Binder design against a DUF4410 domain-containing protein from Dokdonella immobilis

This site posed a problem of mixed charge. A helix rich in glutamate and aspartate lay beside a helix bearing arginines, with a strand and loops nearby, so a binder had to meet opposite charges within a small area. The starting design was a helical minibinder of 70 residues. All structures here were predicted, and the rankings came from computation rather than from measured affinities.

Target sequence: MDNRFRLAATAFLMALGAQAMADPLVIPRPVPYADDAVIAGKIKKECQIQEQLADYIEEYAREDHRLEVRFADSVQAQAAGLVLDVHIKDAVSEGNPFIGHRKSTTVIGKLYRDGELIGSFTGRRNSMGGMFAGYKGSCSVLGRTVRALGEDIAKWLAAPSMDALLGDLS

Starting binder sequence: SLRELLAGATDEEFMAFRRAFRAVLSASYDMESYLMQVGDFEALNRLSPIMDAEDEINDVAPPQYRRRRQ

The two are predicted to dock like this:
């Protein structure tokens, strides 16, 4: 009885729905450091992790989860649409020649829809550079950490939750 | 080498390889976390070249997919 009506209604709604598609997610590029971030000045100066993290979030969100991401120089929690207010909280290096030089990146984020907080996370990833004399630059190893965090964040964006712990915290 | 294997790949072949390798990378990050937690130094050394291969893959990526290197 209703197949013609269902088909017509579906086509009608799909045409109208193209105008009501979900807003893209806006994230900062570069991802800012938190005001109280723990990070060496040399890392801030020499590394591109602020841009890399934004780029990895976009790449994984688009490729793995079909989420559209746009960049802004800065984001505002009260803006219309979907906004991720994400910061790099820590980017640190420690270790010794026997066990390698550990790098750690910690990020924090709050997801807003039309000014309403709908999710939040803290994420961390650790990685190690070369052992003994085989040195990898700090920026390369930190790049691994932000790549992993980009994947973690993108996965979380597909099903946001409050106070989530991502990566090595999970 | 990965450079040699991928040098003649079409964009479609390259992207299929990258998708498969990203699954390896994702597992490698979790494995790295475990190995660091238990202090298995030698296993971490064996894992590192796998994760470093991502830079080589990026170097041969079609231009529209290539990320800037550090």

Each mutant was made from, and compared with, the current lead, initially the starting design. Replaced residues always belonged to the binder, and the partners they touched to the target.

The first mutant had isoleucine in place of Leu25, which grazed the target's Arg147, and glutamine in place of Arg67, which lay against Tyr56 and formed a salt bridge with Glu59. It ranked far worse, with no reliable binding pose predicted. Losing the charge pair may have mattered, as may putting a β-branched residue in a helix.

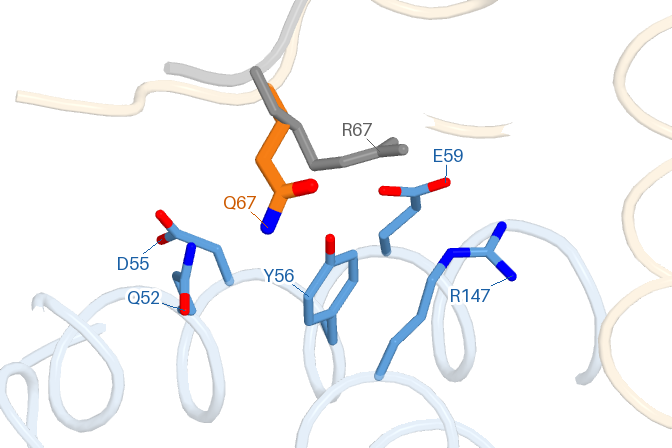
Glutamine (orange) in place of Arg67 (gray), overlaid on the earlier pose, with target Gln52, Asp55, Tyr56, Glu59 and Arg147 (blue). Here and below, any dashes link polar atoms that lie close in one sampled model; the text counts only contacts that most of the models share.

Next came leucine in place of Arg22 and isoleucine in place of Phe41. The arginine had paired with the target's Glu59, Glu63 and Asp64 and rested on Tyr60, while the phenylalanine had packed against Ile99 and Met131. The ranking was far worse, and no dependable pose emerged. Leucine could offer that acidic cluster no countercharge, a plausible cause.

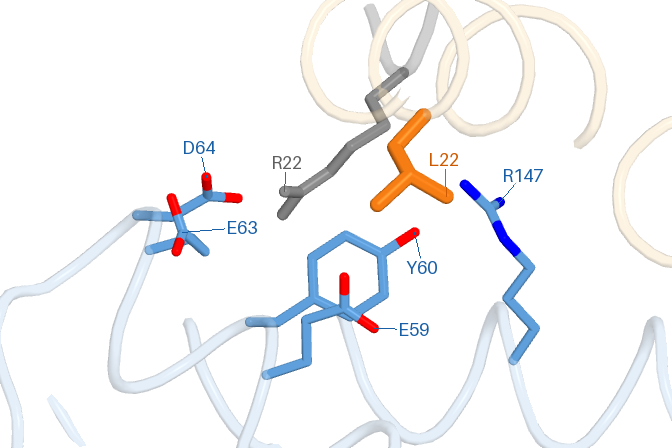
Leucine in place of Arg22, with target Glu59, Tyr60, Glu63 and Asp64.

Another mutant carried arginine in place of Tyr29, which hydrogen-bonded to the target's Arg147 and touched Ala148, and tyrosine in place of Met36, which lay across Arg102, Asn126, Ser127 and Met128. It ranked worse. The new arginine paired with Glu151 but sat close to the like charge of Arg147, and the tyrosine kept only Arg102 and Asn126. Repulsion and poorer coverage of the strand could both have contributed.

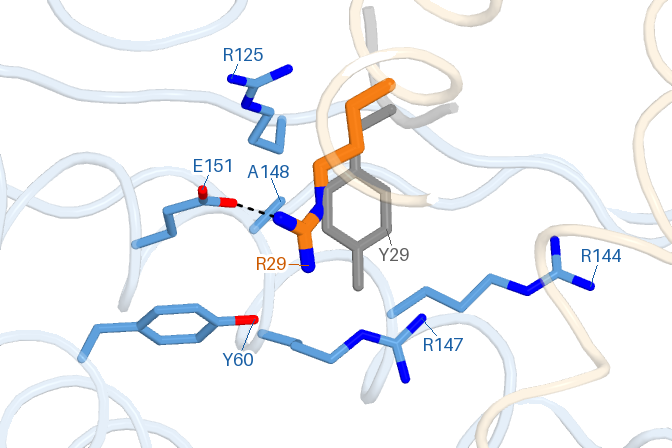
Arginine in place of Tyr29, with target Arg144, Arg147, Ala148 and Glu151.

Glutamine in place of Arg22, at the acidic cluster, was combined with arginine in place of Leu25, at the edge of the target's Arg147. This pair ranked far worse and could not be placed with confidence. Glutamine could donate hydrogen bonds but probably could not stand in for a full charge.

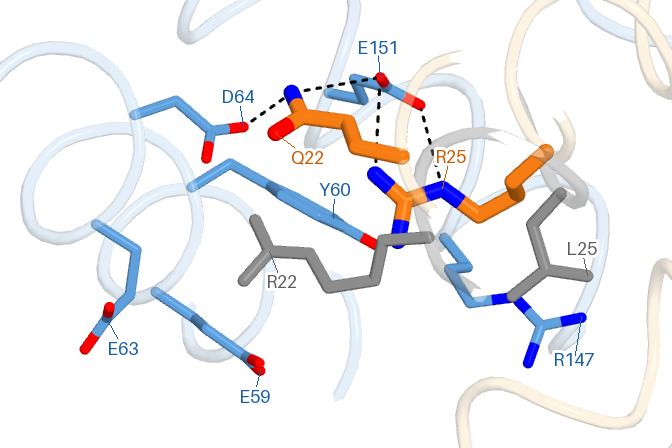
Glutamine in place of Arg22 and arginine in place of Leu25, with target Glu59, Glu63, Asp64 and Arg147.

Histidine in place of Arg18, which bridged to the target's Glu59 and Glu63, came with phenylalanine in place of Arg22, which shared those partners. The result ranked far worse, again without a trustworthy pose. The acidic helix had presumably lost too much of its opposing charge.

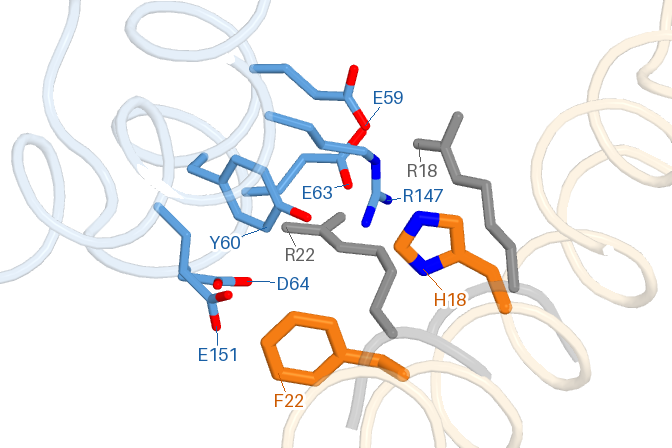
Histidine in place of Arg18 and phenylalanine in place of Arg22, overlaid on the earlier pose, with target Glu59, Glu63 and Asp64.

Proline in place of Ser26, a hydrogen-bond partner of the target's Glu151, was tried with valine in place of Phe41, the contact to Ile99 and Met131. The mutant ranked far worse, and its pose was uncertain. Proline may have distorted the binder's second helix, and valine offered less nonpolar surface.

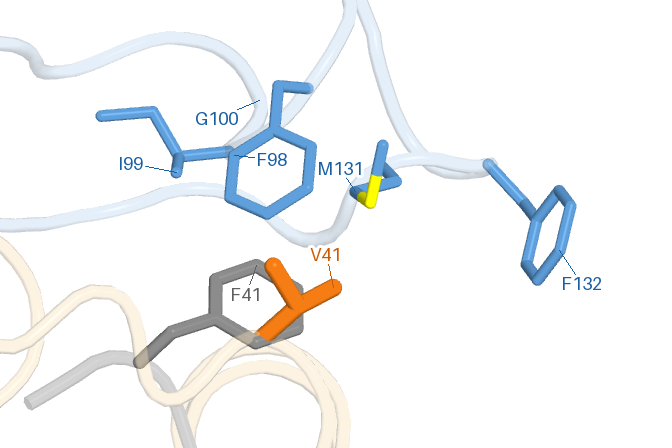
Valine in place of Phe41, with target Phe98, Ile99, Met131 and Phe132.

The next mutant had phenylalanine in place of Arg18, the partner of Glu59 and Glu63, and valine in place of Leu44, which brushed the target's Met128. It too ranked far worse, with no convincing pose. A ring unable to donate a conventional hydrogen bond may have suited the glutamates poorly.

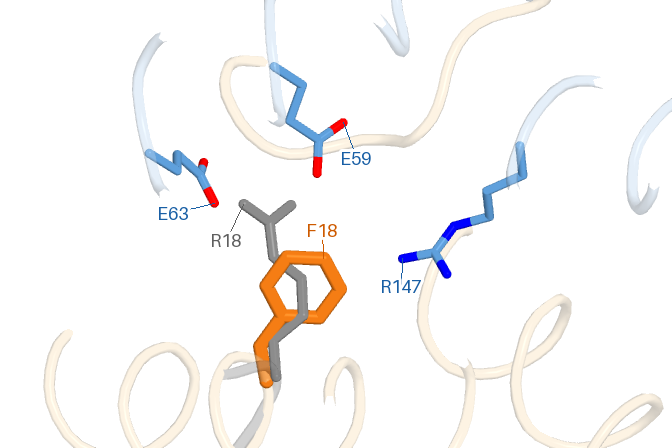
Phenylalanine in place of Arg18, overlaid on the earlier pose, with target Glu59, Glu63 and Arg147.

Glutamine in place of Arg18, facing the same glutamates, accompanied methionine in place of Arg68, which only skimmed the target's Gln48. A far worse ranking followed, and the prediction settled on no firm pose. A polar group at position 18 was apparently not sufficient in this pairing.

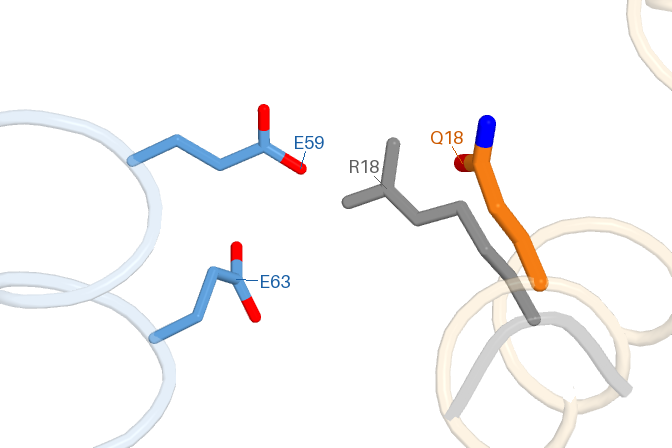
Glutamine in place of Arg18, with target Glu59 and Glu63.

Tyrosine in place of Met36, over the target's strand, returned with asparagine in place of Ser48, which hydrogen-bonded to Arg144. This mutant ranked worse. Asparagine kept that bond, while tyrosine bonded to Arg102 and touched Met128 but left Asn126 and Ser127. Both mutants with this tyrosine lost packing on Ser127, suggesting that flexible methionine fitted the strand more closely.

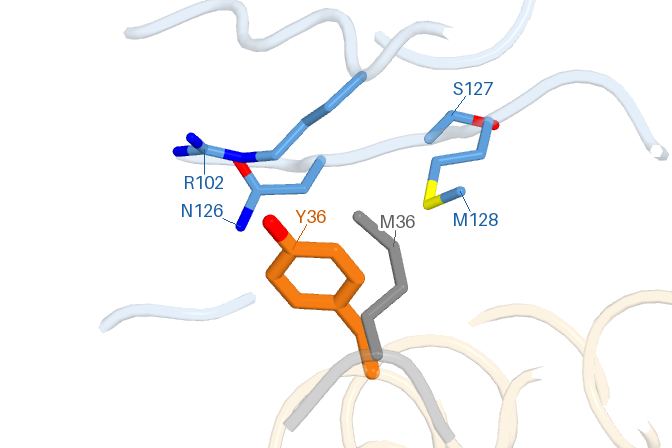
Tyrosine in place of Met36, with target Arg102, Asn126, Ser127 and Met128.

Tyrosine in place of Arg18, the bridge to Glu59 and Glu63, was joined by tryptophan in place of Glu54, which packed and paired with the target's Arg147. The mutant ranked better and became the current lead. The pose shifted: Tyr18 lay against Glu59 and hydrogen-bonded to it and to Arg147, while Trp54 found no steady partner. The binder's Arg19 took over the bridge to Glu63, and its Ser33 gained a bond to Arg125. Tyrosine's combination of ring and hydroxyl may explain the contrast with phenylalanine and glutamine, though its effect was never separated from the tryptophan's.

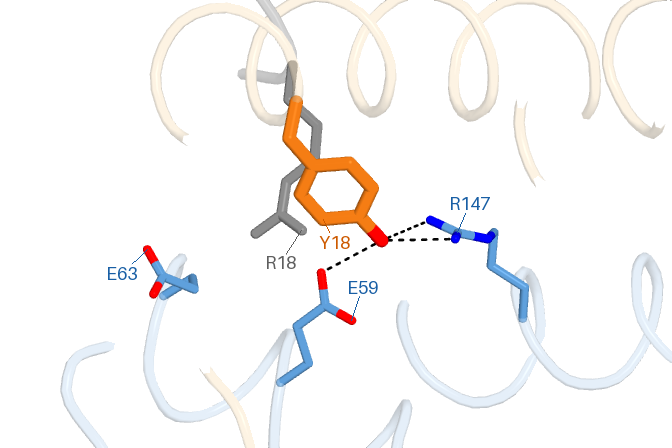
Tyrosine in place of Arg18, with target Glu59, Glu63 and Arg147.

On this background came aspartate in place of Arg22, now paired with Glu59 and Asp64 and lying on Tyr60 and Glu63, and valine in place of Phe41, which touched Ile99. The combination ranked far worse and gave no credible pose. An acid pointing into other acids probably caused repulsion.

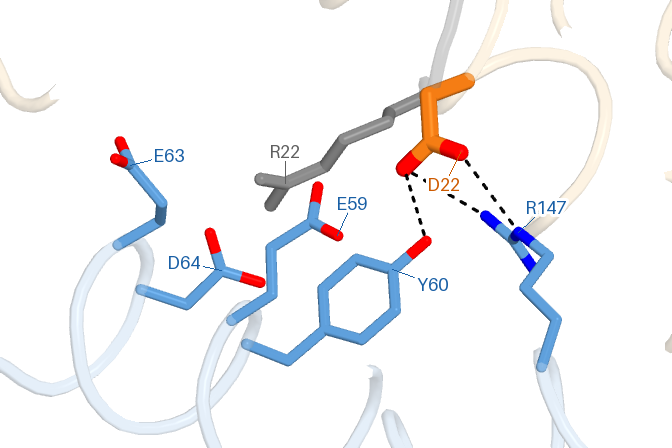
Aspartate in place of Arg22, with target Glu59, Tyr60, Glu63 and Asp64.

Histidine in place of Arg19 and tryptophan in place of Asp30 changed residues that formed salt bridges with the target's Glu63 and Arg125, respectively. They ranked far worse together. Histidine scarcely reached Glu63, tryptophan made no lasting contact, and the binder's Ser33 also let go of Arg125. Losing charge pairs on both sides of the site was the likely cost.

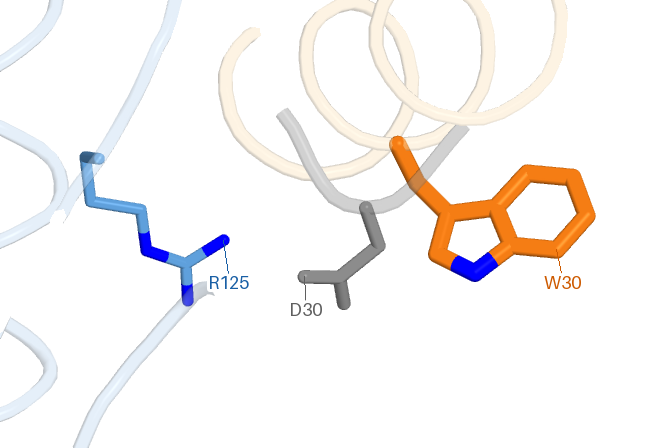
Tryptophan in place of Asp30, with target Arg125.

Then came glutamine in place of Tyr29, which packed against the target's Arg144, Arg147 and Ala148, and alanine in place of Pro62, which had no steady contact. This mutant ranked far better and took over as the current lead. Gln29 rested on Arg144 and hydrogen-bonded to its backbone and to Arg147, while Ala62 just reached Tyr56. Elsewhere the binder's Glu32 paired with Arg144, Asn58 bonded to Tyr56 and Tyr65 settled on Glu59, although the bonds from Tyr18 to Arg147 and from Arg19 to Glu63 disappeared. A slim, neutral amide plausibly suited the space by the arginines, and removing proline may have regularized the binder's third helix. Either could have driven the gain.

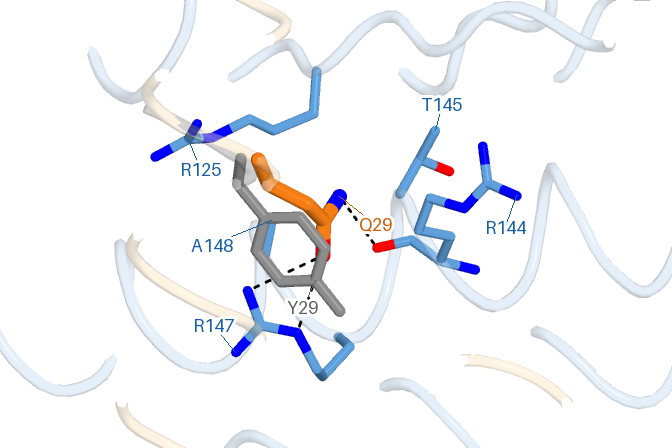
Glutamine in place of Tyr29, with target Arg144, Thr145, Arg147 and Ala148.

The following mutant had glutamate in place of the binder's Asp55, which paired with Arg144, and lysine in place of Tyr65, which lay over Glu59 and Glu63 and bonded to the latter. Its ranking was far worse. In a shifted pose, the longer acid bridged to Arg147 instead, and lysine merely brushed Tyr56. Despite its positive charge, lysine seemed a poor substitute for the ring over the glutamates.

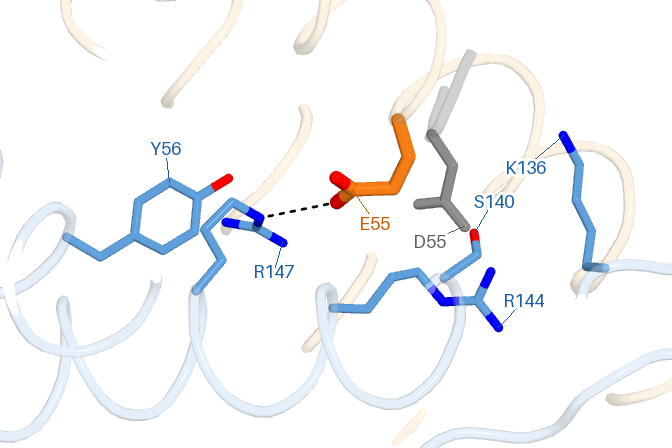
Glutamate in place of the binder's Asp55, with target Tyr56, Ser140, Arg144 and Arg147.

Arginine in place of Leu25, now packed against the target's Arg147, was paired with proline in place of Ser33, which bonded to Arg125 and Asp168. The mutant ranked about the same, and the current lead was kept. The arginine still packed on Arg147 despite their like charges, and proline gave up the serine's bonds. The contacts did not explain this tolerance, but it pointed toward position 22 as the cause when this arginine failed earlier.

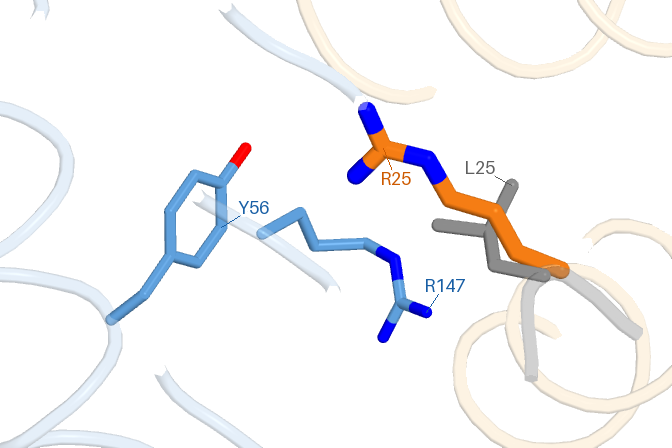
Arginine in place of Leu25, with target Tyr56 and Arg147.

Arginine in place of Ser26 and tyrosine in place of Asn58 altered the hydrogen-bond partners of the target's Glu151 and Tyr56, respectively. This design ranked worse. The arginine paired with Glu151 but approached Lys155, and the tyrosine packed against Tyr56 and Arg147. The binder's Gln29 lost its bond to Arg147, and Asp30 its bridge to Arg125, so the larger side chains may have displaced useful neighbors.

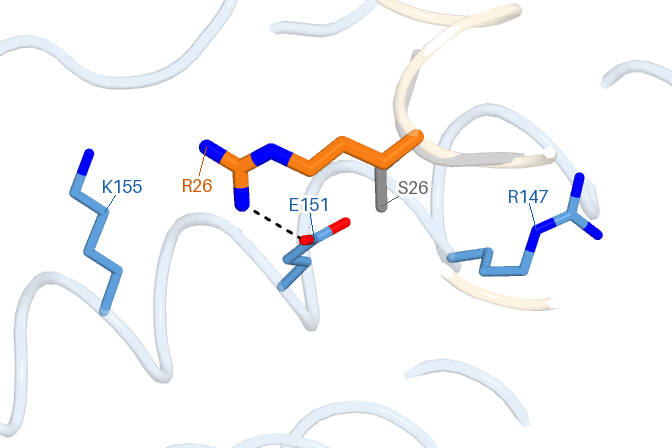
Arginine in place of Ser26, with target Arg147, Glu151 and Lys155.

Glutamine in place of Arg22, still paired with Glu59 and Asp64, was tested alongside glycine in place of Arg69, which bridged to the target's Glu58 and lay against Arg62. The pair ranked far worse, leaving no reliable pose. Both replacements withdrew positive charge from the acidic helix, the probable reason.

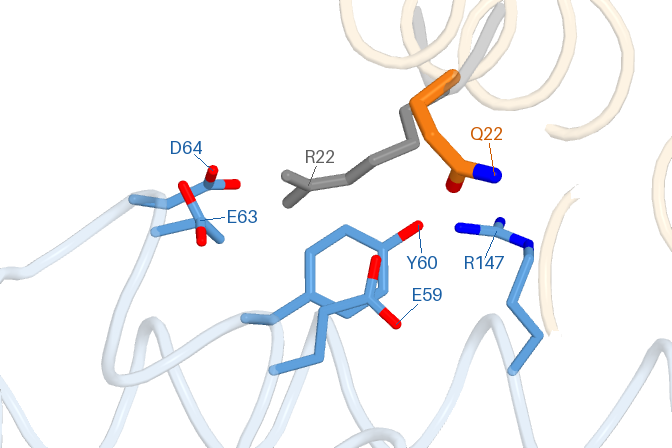
Glutamine in place of Arg22, overlaid on the earlier pose, with target Glu59, Tyr60, Glu63 and Asp64.

Asparagine in place of Ser48, now lightly touching the target's Met128, Gly129 and Gly130, came with lysine in place of Tyr65, the ring over Glu59 and Glu63. The mutant ranked far worse. Asparagine remained peripheral, lysine held no steady contact, and the binder's Arg66 and Arg69 lost their bridges to the target's Asp55 and Glu58. Arg66 had also come away in the other mutant with this lysine, suggesting that Tyr65 helped seat the binder's C-terminal end.

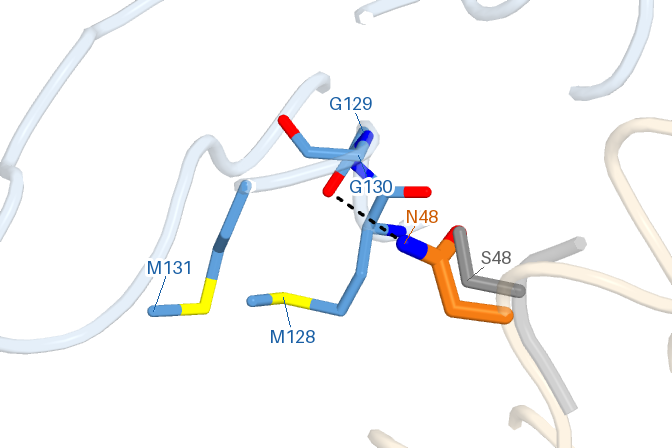
Asparagine in place of Ser48, with target Met128, Gly129, Gly130 and Met131.

Tryptophan in place of Arg22, the partner of Glu59 and Asp64, was combined with glutamine in place of the binder's Asp55, the partner of Arg144. This ranked far worse as well. Tryptophan packed against Glu59, Tyr60 and Glu63, but neither new residue formed a salt bridge, and the binder's Tyr18 came off Glu59. Packing apparently could not make up for the missing charges.

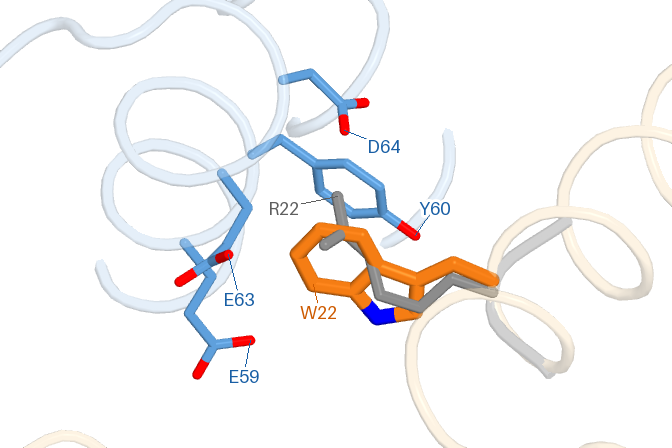
Tryptophan in place of Arg22, with target Glu59, Tyr60, Glu63 and Asp64.

The best design overall carried tyrosine in place of Arg18, glutamine in place of Tyr29, tryptophan in place of Glu54 and alanine in place of Pro62. It ranked far better than the start, with a confidently predicted interface.

Final binder sequence: SLRELLAGATDEEFMAFYRAFRAVLSASQDMESYLMQVGDFEALNRLSPIMDAWDEINDVAAPQYRRRRQ

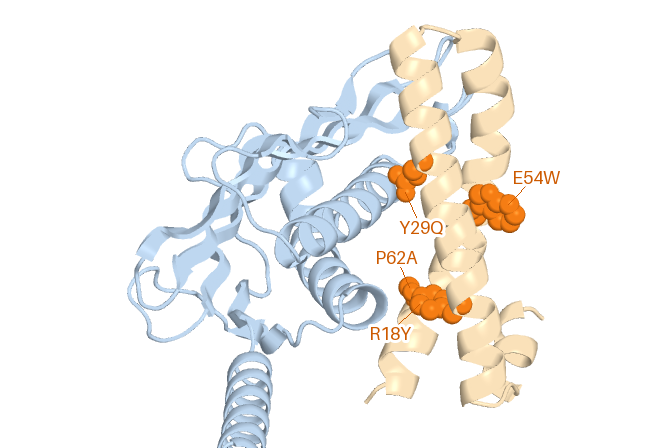
The final complex, with the target pale blue, the binder pale orange and the side chains that differ from the start as orange spheres.

Because replacements came in pairs, the lessons for single positions remained inferences. Against the target's acidic helix, the predictions favored arginine at binder position 22, reaching Glu59 and Asp64; every mutant without it ranked far worse. They also favored tyrosines at 18 and 65, which both packed on and hydrogen-bonded to glutamates, with Arg66 and Arg69 meeting the target's Asp55 and Glu58. Around the target's Arg144 and Arg147, the preferred binder offered a neutral amide at 29, acids at 32, 52 and 55, and Met51 for packing. Along the strand it kept an acid at 30 for Arg125 and a flexible methionine at 36. Small polar residues at 26 and 58 served Glu151 and Tyr56, while positions 25 and 33 appeared more forgiving.

The predictions disfavored neutral or acidic side chains at 22, arginine at 29, tyrosine at 36, lysine at 65, and added bulk at 26 and 58. Mutants that shrank the binder's Phe41 also fared badly, though always alongside another suspect replacement.